# Nanobody edits at a helical site on an actinomycete sterol-binding protein

The site considered here, on a sterol-binding protein from Actinomycetes, sets charged and nonpolar chemistry side by side. Its helices display a run of acidic side chains, which are costly to strip of water, along with alanines and larger aliphatic residues, and the chain ends in a lysine. A binder has to meet this mixture with a single surface.

Target sequence: MATLEECRAALTQLTEDIAEDGAKINFDRSLSARIKDLDVVLKGRFENGAFSEIEEATDPAADIKLTLTSDDLVAMCAGELNAMKAMATGRLKLDASLGDMMKLRQLLK

Starting nanobody: QLQLVESGGGLVQAGGSMRLSCAASRNIRYNPVGWHRQAPGKQRELVAKITLSSTDYADSVKGRFTISRDNTKNTVYLQMNSLKVEDTAVYYCAAENGVTGRLYWGQGTQVTVSS

This is the structural model for those sequences.
Amino acid sequence: MATLEECRAALTQLTEDIAEDGAKINFDRSLSARIKDLDVVLKGRFENGAFSEIEEATDPAADIKLTLTSDDLVAMCAGELNAMKAMATGRLKLDASLGDMMKLRQLLK
Amino acid sequence: QLQLVESGGGLVQAGGSMRLSCAASRNIRYNPVGWHRQAPGKQRELVAKITLSSTDYADSVKGRFTISRDNTKNTVYLQMNSLKVEDTAVYYCAAENGVTGRLYWGQGTQVTVSS
């Protein structure tokens, strides 16, 4: 079980990894991660190749919604969770439009 | 853009020890990081890799080399003990983007092991 601080740090580094590749995607979306075992929601917004500050929230409403455990969140941010396999097995729930899912797949390895 | 700077290389006698450092321009705590080396006339090879969950080593260095990281300094280390002449190479640090898998390389540091 990872701590909230570990989850926040992992997400921050993920946002830096996304920004690092310099993709100029016309992709303006809010994102939320509901961390099941911590009972916490973390939110951010991706706009113009940059992520906002990660904020703690009470509701999961966002354009792109993730639901997973603290350990799986950290593993995902570290590139150690296969997102497709995790979705198929129920470890990761991803609520996003089809178009957004296709863009996310292009960003993932 | 993520930048990596290797340091700590130089001349060392066989049987000696040396520690290489790889300083990152930002936090890389959750990025896979590897040390690679390229000896004259040879292809670059992975020597050691550290991920969130594991470390891994080439057979030629197991038991002699240790990869570690200090997240407060954004730095990854390679401790090299019981050095041999065949360890002579340019050593490169590489960090892997956790989203795309792209590798970011440092400029390299020369390690020369004399007999």
């Amino acid at each position: 079980m990872a701590t909230l601080e570990e989850c926040r740090a992992a997400l921050t580094q993920l946002t830096e990894d996304i920004a690092e590749d310099g993709a100029k995607i016309n992709f303006d979306r809010s994102l939320s991660a509901r961390i099941k075992d911590l009972d916490v929601v973390l939110k951010g917004r991706f706009e113009n190749g940059a992520f906002s500050e990660i904020e703690e929230a009470t509701d999961p409403a966002a354009d792109i919604k993730l639901t997973l455990t603290s350990d799986d969140l950290v593993a995902m941010c570290a590139g150690e969770l296969n997102a497709m396999k995790a979705m198929a097995t129920g470890r990761l729930k991803l609520d996003a439009s089809l178009g957004d899912m296709m863009k996310l797949r292009q960003l993932l390895k | 853009q993520l930048q990596l700077v290797e340091s700590g290389g130089g001349l060392v006698q066989a049987g000696g020890s040396m520690r290489l450092s790889c300083a990152a321009s930002r936090n890389i705590r959750y990025n896979p990081v590897g040390w690679h080396r390229q000896a004259p006339g040879k292809q670059r090879e992975l020597v050691a890799k550290i991920t969130l969950s594991s470390t891994d080593y080439a057979d030629s260095v197991k038991g002699r080399f240790t990869i570690s990281r200090d997240n407060t300094k954004n730095t990854v280390y390679l401790q090299m003990n019981s050095l041999k002449v065949e360890d002579t190479a340019v050593y490169y640090c590489a960090a892997e983007n956790g989203v795309t898998g792209r590798l970011y390389w440092g400029q390299g540091t020369q390690v020369t092991v004399s007999s």

Residues are numbered sequentially along each chain, not by an antibody scheme. All interfaces are computer-generated, and the binding effects are predicted from them rather than measured. Each round edits the working design, the best so far, and is compared with it.

## Round 1: R26→Y

The CDR1 edit R26→Y is predicted to impair binding severely. Arginine forms salt bridges with target E16, D17 and E20, whereas tyrosine only rests against E16. Binder T51 and L52 also lose hydrogen bonds to target E80. Removing a positive charge from three carboxylates probably accounts for part of the penalty, and R26 stays.

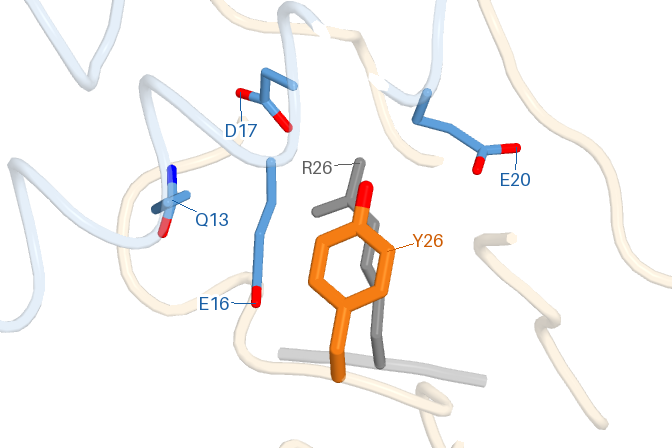
R26→Y beside target Q13, E16, D17 and E20, with the old side chain in gray, the new one in orange and target residues in blue. Throughout, dashed lines are the polar contacts of just the one model drawn; a bond that most other predictions lack is treated as absent in the text.

## Round 2: R29→P

R29→P, also in CDR1, is computed to be favorable and enters the working design. Arginine's salt bridge to target E6 and backbone hydrogen bond to Q13 give way to proline packing against Q13. Binder N31 gains packing and a backbone hydrogen bond with that glutamine, while binder Y30 loses some contacts. Proline restricts the backbone and may hold the loop in a useful shape.

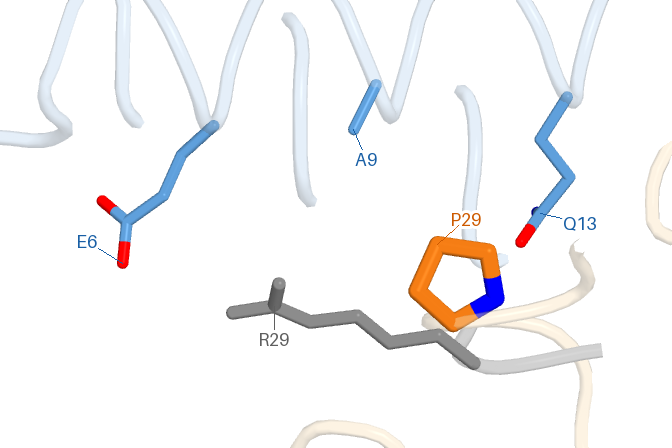
R29→P near target E6, A9 and Q13.

## Round 3: Y30→F + N31→S

The calculation favors the CDR1 pair Y30→F + N31→S, and both are carried forward. Phenylalanine keeps tyrosine's packing against target A9, A10, V74 and A78 and extends it to Q13 and C77. Serine retains a hydrogen bond to target Q13 but gives up asparagine's other contacts, including the bond to D17. A ring without a hydroxyl may better suit this largely nonpolar patch, although neither edit can be credited separately.

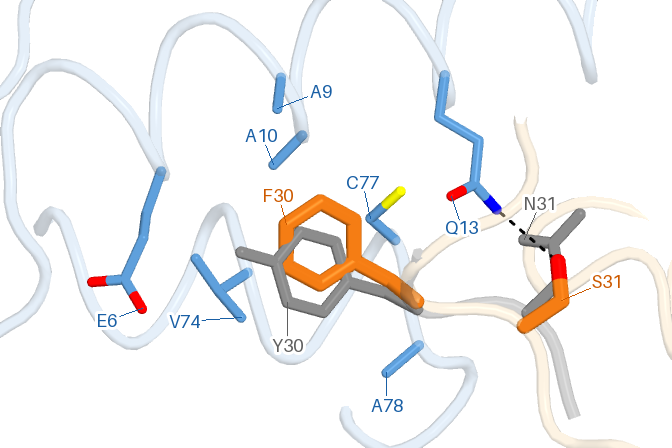
Y30→F + N31→S with target A9, A10, Q13, V74, C77 and A78.

## Round 4: P32→F

P32→F in CDR1 is strongly disfavored by the calculation. Proline lies against target A78, but the variant cannot be placed on the target reliably, so its contacts offer no explanation. Crowding by the larger ring or a change in loop shape is possible. The working design keeps P32.

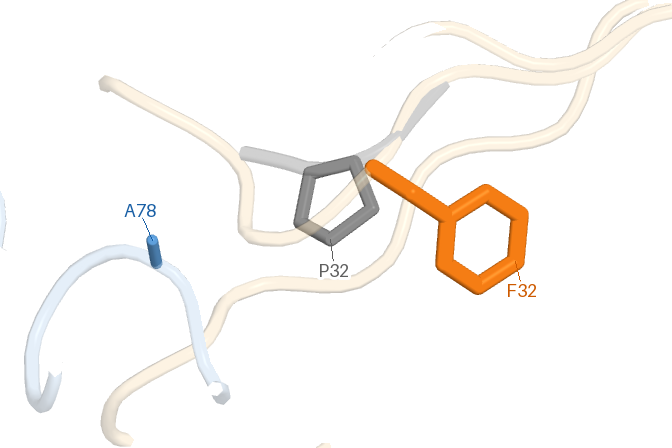
P32→F near target A78, with the variant laid onto the earlier design's pose.

## Round 5: R26→G + E96→K

Together, R26→G + E96→K are predicted to destabilize the complex. In CDR1, glycine loses the salt bridges to target E16, D17 and E20, although neighboring binder N27 picks up hydrogen bonds to E16. In CDR3, the charge reversal removes the salt bridge to target K109 and leaves the new lysine without a consistent partner. Either loss could contribute, and neither edit is kept.

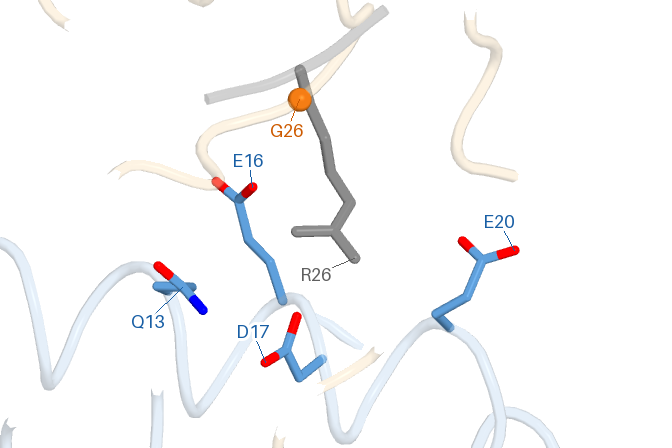
R26→G beside target Q13, E16, D17 and E20.

## Round 6: Y104→H

Y104→H in CDR3 leaves predicted binding essentially unchanged. Tyrosine touches target D21 and hydrogen bonds to it, while histidine lies against E20 instead. The bond to D21 therefore seems dispensable, or is offset by the new contact. Y104 remains.

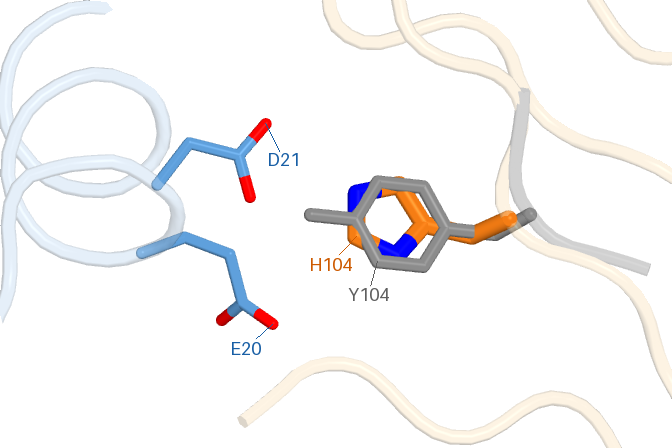
Y104→H with target E20 and D21.

## Round 7: R26→W

With R26→W, the nanobody is predicted to bind more weakly. Tryptophan offers a hydrogen bond to target D17 in place of arginine's salt bridges. Binder N27 gains contacts with target E16, but binder L2 loses its backbone bond to E20. A large neutral donor appears unable to replace the charge, so arginine is retained.

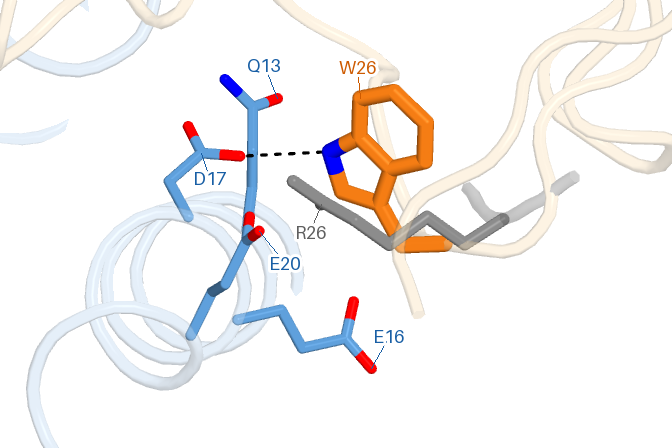
R26→W alongside target Q13, E16, D17 and E20.

## Round 8: Y104→R

Y104→R is computed to be roughly neutral and is not adopted. Arginine replaces tyrosine's contacts at target D21 with salt bridges to both E20 and D21, while binder T100 loses its hold on D21. That loss, along with the cost of desolvating the charges, may cancel the benefit of the new ion pairs.

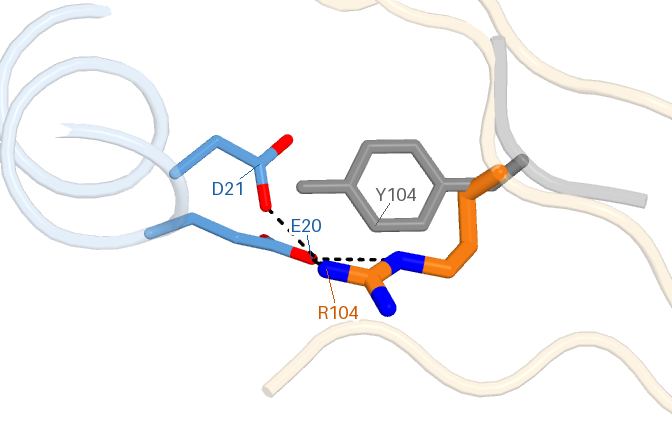
Y104→R with target E20 and D21.

## Round 9: N97→S

The CDR3 edit N97→S is predicted to improve binding and joins the working design. Asparagine hydrogen bonds to target D21 and the backbone of D17, whereas the shorter serine bonds to and touches D17 alone. Binder V99 and T100 gain packing against D17, and binder S53 gains a hydrogen bond to target E80. Although binder T100 and Y104 also lose bonds to D21, the smaller side chain may let the loop settle more closely around D17.

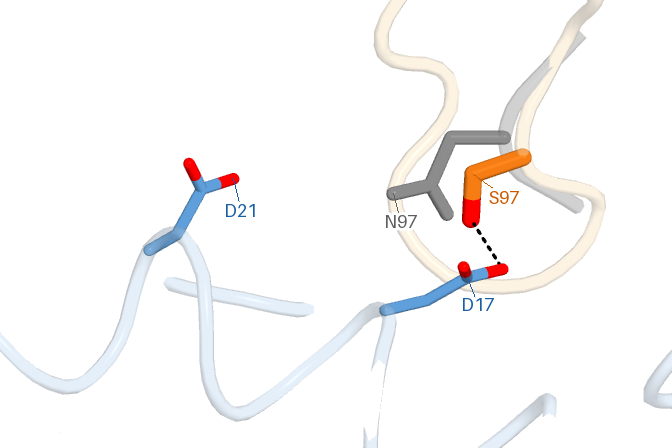
N97→S next to target D17 and D21.

## Round 10: F30→I + T100→W

The combination F30→I + T100→W is computed to be highly unfavorable and is discarded. Isoleucine in CDR1 no longer reaches target A9 or V74. In CDR3, tryptophan lies against target D21 and K109, where threonine touched D17 and I18, and binder E96 and G98 lose their polar links to K109. With both loops altered, this round alone cannot apportion the penalty.

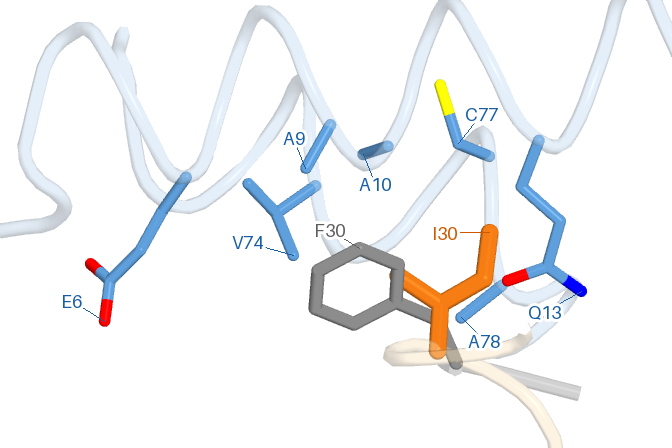
F30→I among target A9, A10, Q13, V74, C77 and A78.

## Round 11: S53→N + Y104→H

S53→N + Y104→H makes little difference to predicted binding. In CDR2, asparagine only grazes target E80, to which serine hydrogen bonds. In CDR3, histidine preserves the hydrogen bond that tyrosine now makes to target E20, but not its packing. Both positions seem tolerant, unless the effects cancel, and the working design is unchanged.

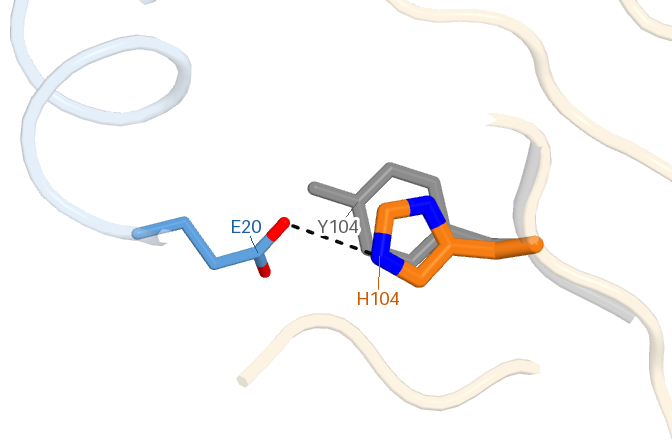
Y104→H beside target E20.

## Round 12: F30→I

On its own, F30→I is predicted to destabilize the complex greatly, so F30 stays. The backbone hydrogen bond to target Q13 survives, but packing against A9 and V74 again disappears, as do the links from binder S53 to target E80 and binder E96 to target K109. The branched side chain probably cannot span the patch as the flat ring does. This edit could suffice to explain round 10, leaving the effect of T100→W unknown.

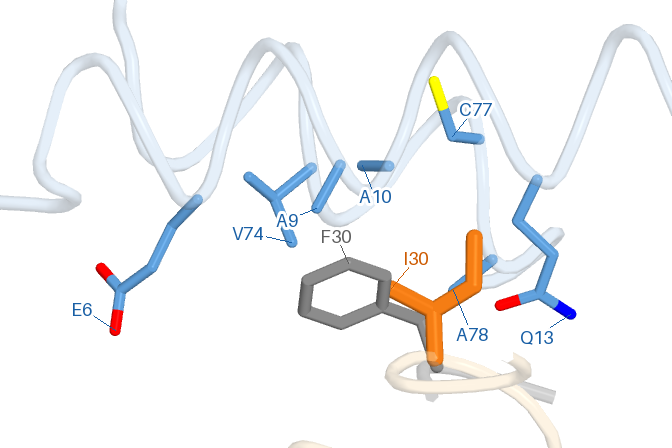
F30→I with target A9, A10, Q13, V74, C77 and A78.

## Round 13: P29→Y

The P29→Y variant is predicted to bind much more weakly and is set aside. Proline now only brushes target Q13, and tyrosine adds a backbone hydrogen bond there. However, binder I28 loses its packing against Q13, and binder L52 loses contact with target V74 and E80. Since proline outperforms both arginine and tyrosine while touching so little, its value probably lies in shaping CDR1.

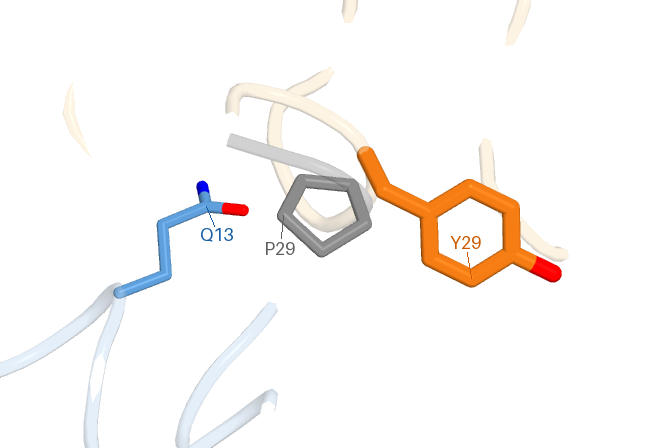
P29→Y near target Q13.

## Round 14: L52→V + S97→A

The calculation heavily disfavors L52→V + S97→A, and neither edit is kept. In CDR2, leucine covers target V74, A78 and E80, while the shorter valine reaches only A78. In CDR3, alanine lacks the hydroxyl that bonds to target D17 and makes no lasting contact. Links from binder E96 and G98 to target K109 also go. Lost reach and lost hydrogen bonding are both plausible causes.

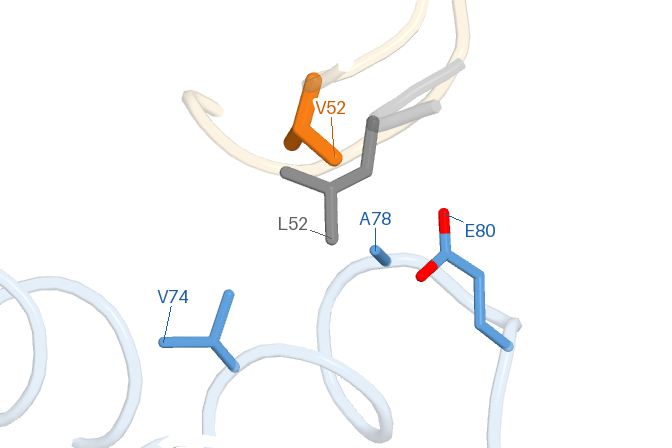
L52→V with target V74, A78 and E80.

## Round 15: G101→I

G101→I in CDR3 is neither favored nor disfavored by the calculation. Isoleucine rests against target K109, which glycine scarcely reaches, and binder S97 gains a backbone bond to that lysine. In exchange, binder E96 and G98 lose their links to it. The contacts seem to be rearranged without net benefit, and G101 remains.

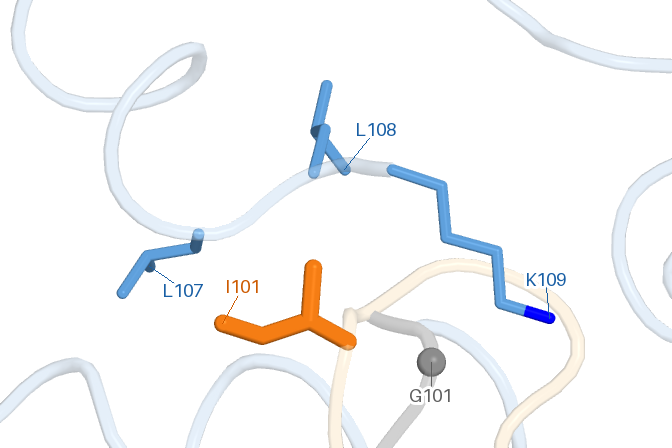
G101→I near target L107, L108 and K109.

## Round 16: R26→S

R26→S is predicted to impair binding and is not carried forward. Serine makes only marginal contact with target E16, and a new salt bridge from binder R102 to target E20 evidently does not make up for those lost. Small and large neutral replacements alike fall short at position 26, which points to arginine's combination of charge and reach.

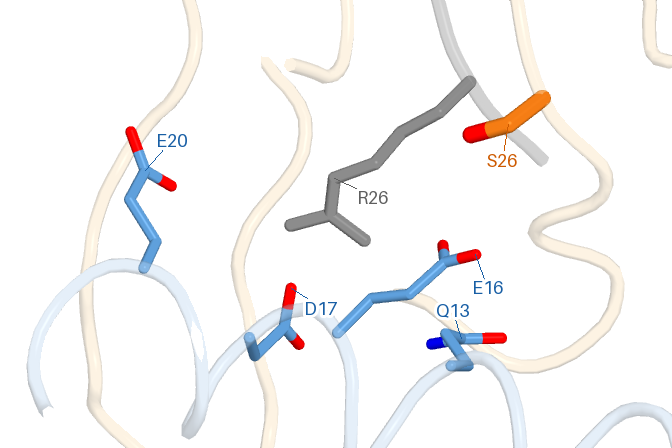
R26→S beside target Q13, E16, D17 and E20.

## Round 17: V99→F

The CDR3 edit V99→F is computed to be unfavorable, so valine stays. Valine touches target L14 and D17 and shares a main-chain hydrogen bond with K109. Phenylalanine reaches a wider nonpolar surface, comprising target L14, I18, M76, A83 and L108, but loses that bond. Binder G98 also releases K109, and binder T100 leaves D17 and I18. Accommodating the ring may displace the loop at a cost greater than the added packing repays.

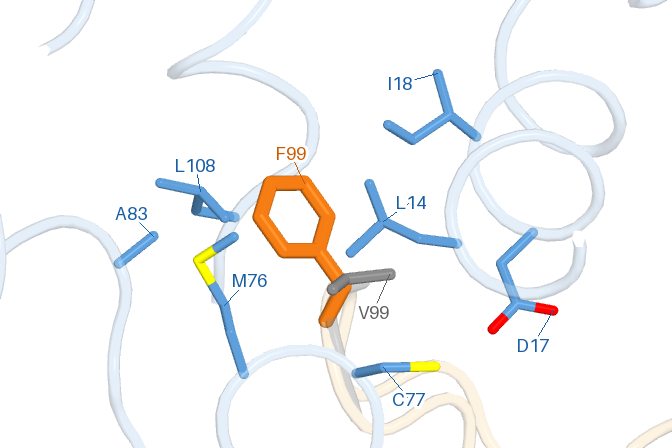
V99→F among target L14, D17, I18, M76, A83 and L108.

## Round 18: V99→I

With V99→I, the nanobody is predicted to bind about as tightly as before, and the working design keeps valine. Isoleucine adds packing against target I18 and L108 while preserving valine's contacts, including the main-chain bond to K109. The contrast with phenylalanine suggests that backbone placement matters more here than extra nonpolar contact.

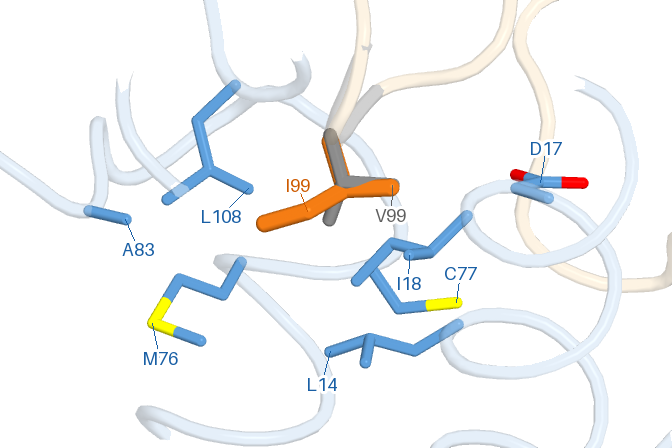
V99→I among target L14, D17, I18, M76, A83 and L108.

## The resulting design and the preferences of the site

The best design overall carries R29→P + Y30→F + N31→S + N97→S. It is predicted to bind far more tightly than the starting nanobody, and its interface is modelled with confidence.

Final sequence: QLQLVESGGGLVQAGGSMRLSCAASRNIPFSPVGWHRQAPGKQRELVAKITLSSTDYADSVKGRFTISRDNTKNTVYLQMNSLKVEDTAVYYCAAESGVTGRLYWGQGTQVTVSS

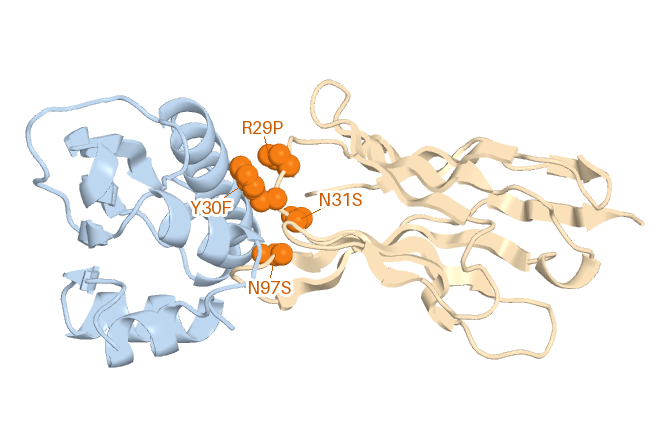
The whole final complex, with the target in pale blue, the binder in pale orange and the side chains that differ from the start as orange spheres.

The predictions favor a CDR1 that addresses both kinds of chemistry. Binder R26 supplies a long cationic side chain to target E16, D17 and E20, while binder F30 lays an aromatic ring across target A9, A10, V74, C77 and A78. Proline is preferred at binder position 29, probably for loop shape, and S31 is supported only in combination with F30. In CDR3, the predictions favor a small hydrogen-bonding residue at 97, facing target D17, and valine or isoleucine at 99, with the backbone bonded to target K109. Binder L52 and E96 are reasonable to retain, though neither is tested alone, whereas positions 101 and 104 tolerate the replacements tried.

The calculations argue against neutral residues at binder position 26, isoleucine in place of the ring at 30, and aromatic bulk at 29, 32 or 99. Extra salt bridges or packing bring no predicted gain at 99, 101 or 104, so the favored approach is to preserve the CDR1 charge and ring and choose side chains that leave the neighboring backbone contacts intact.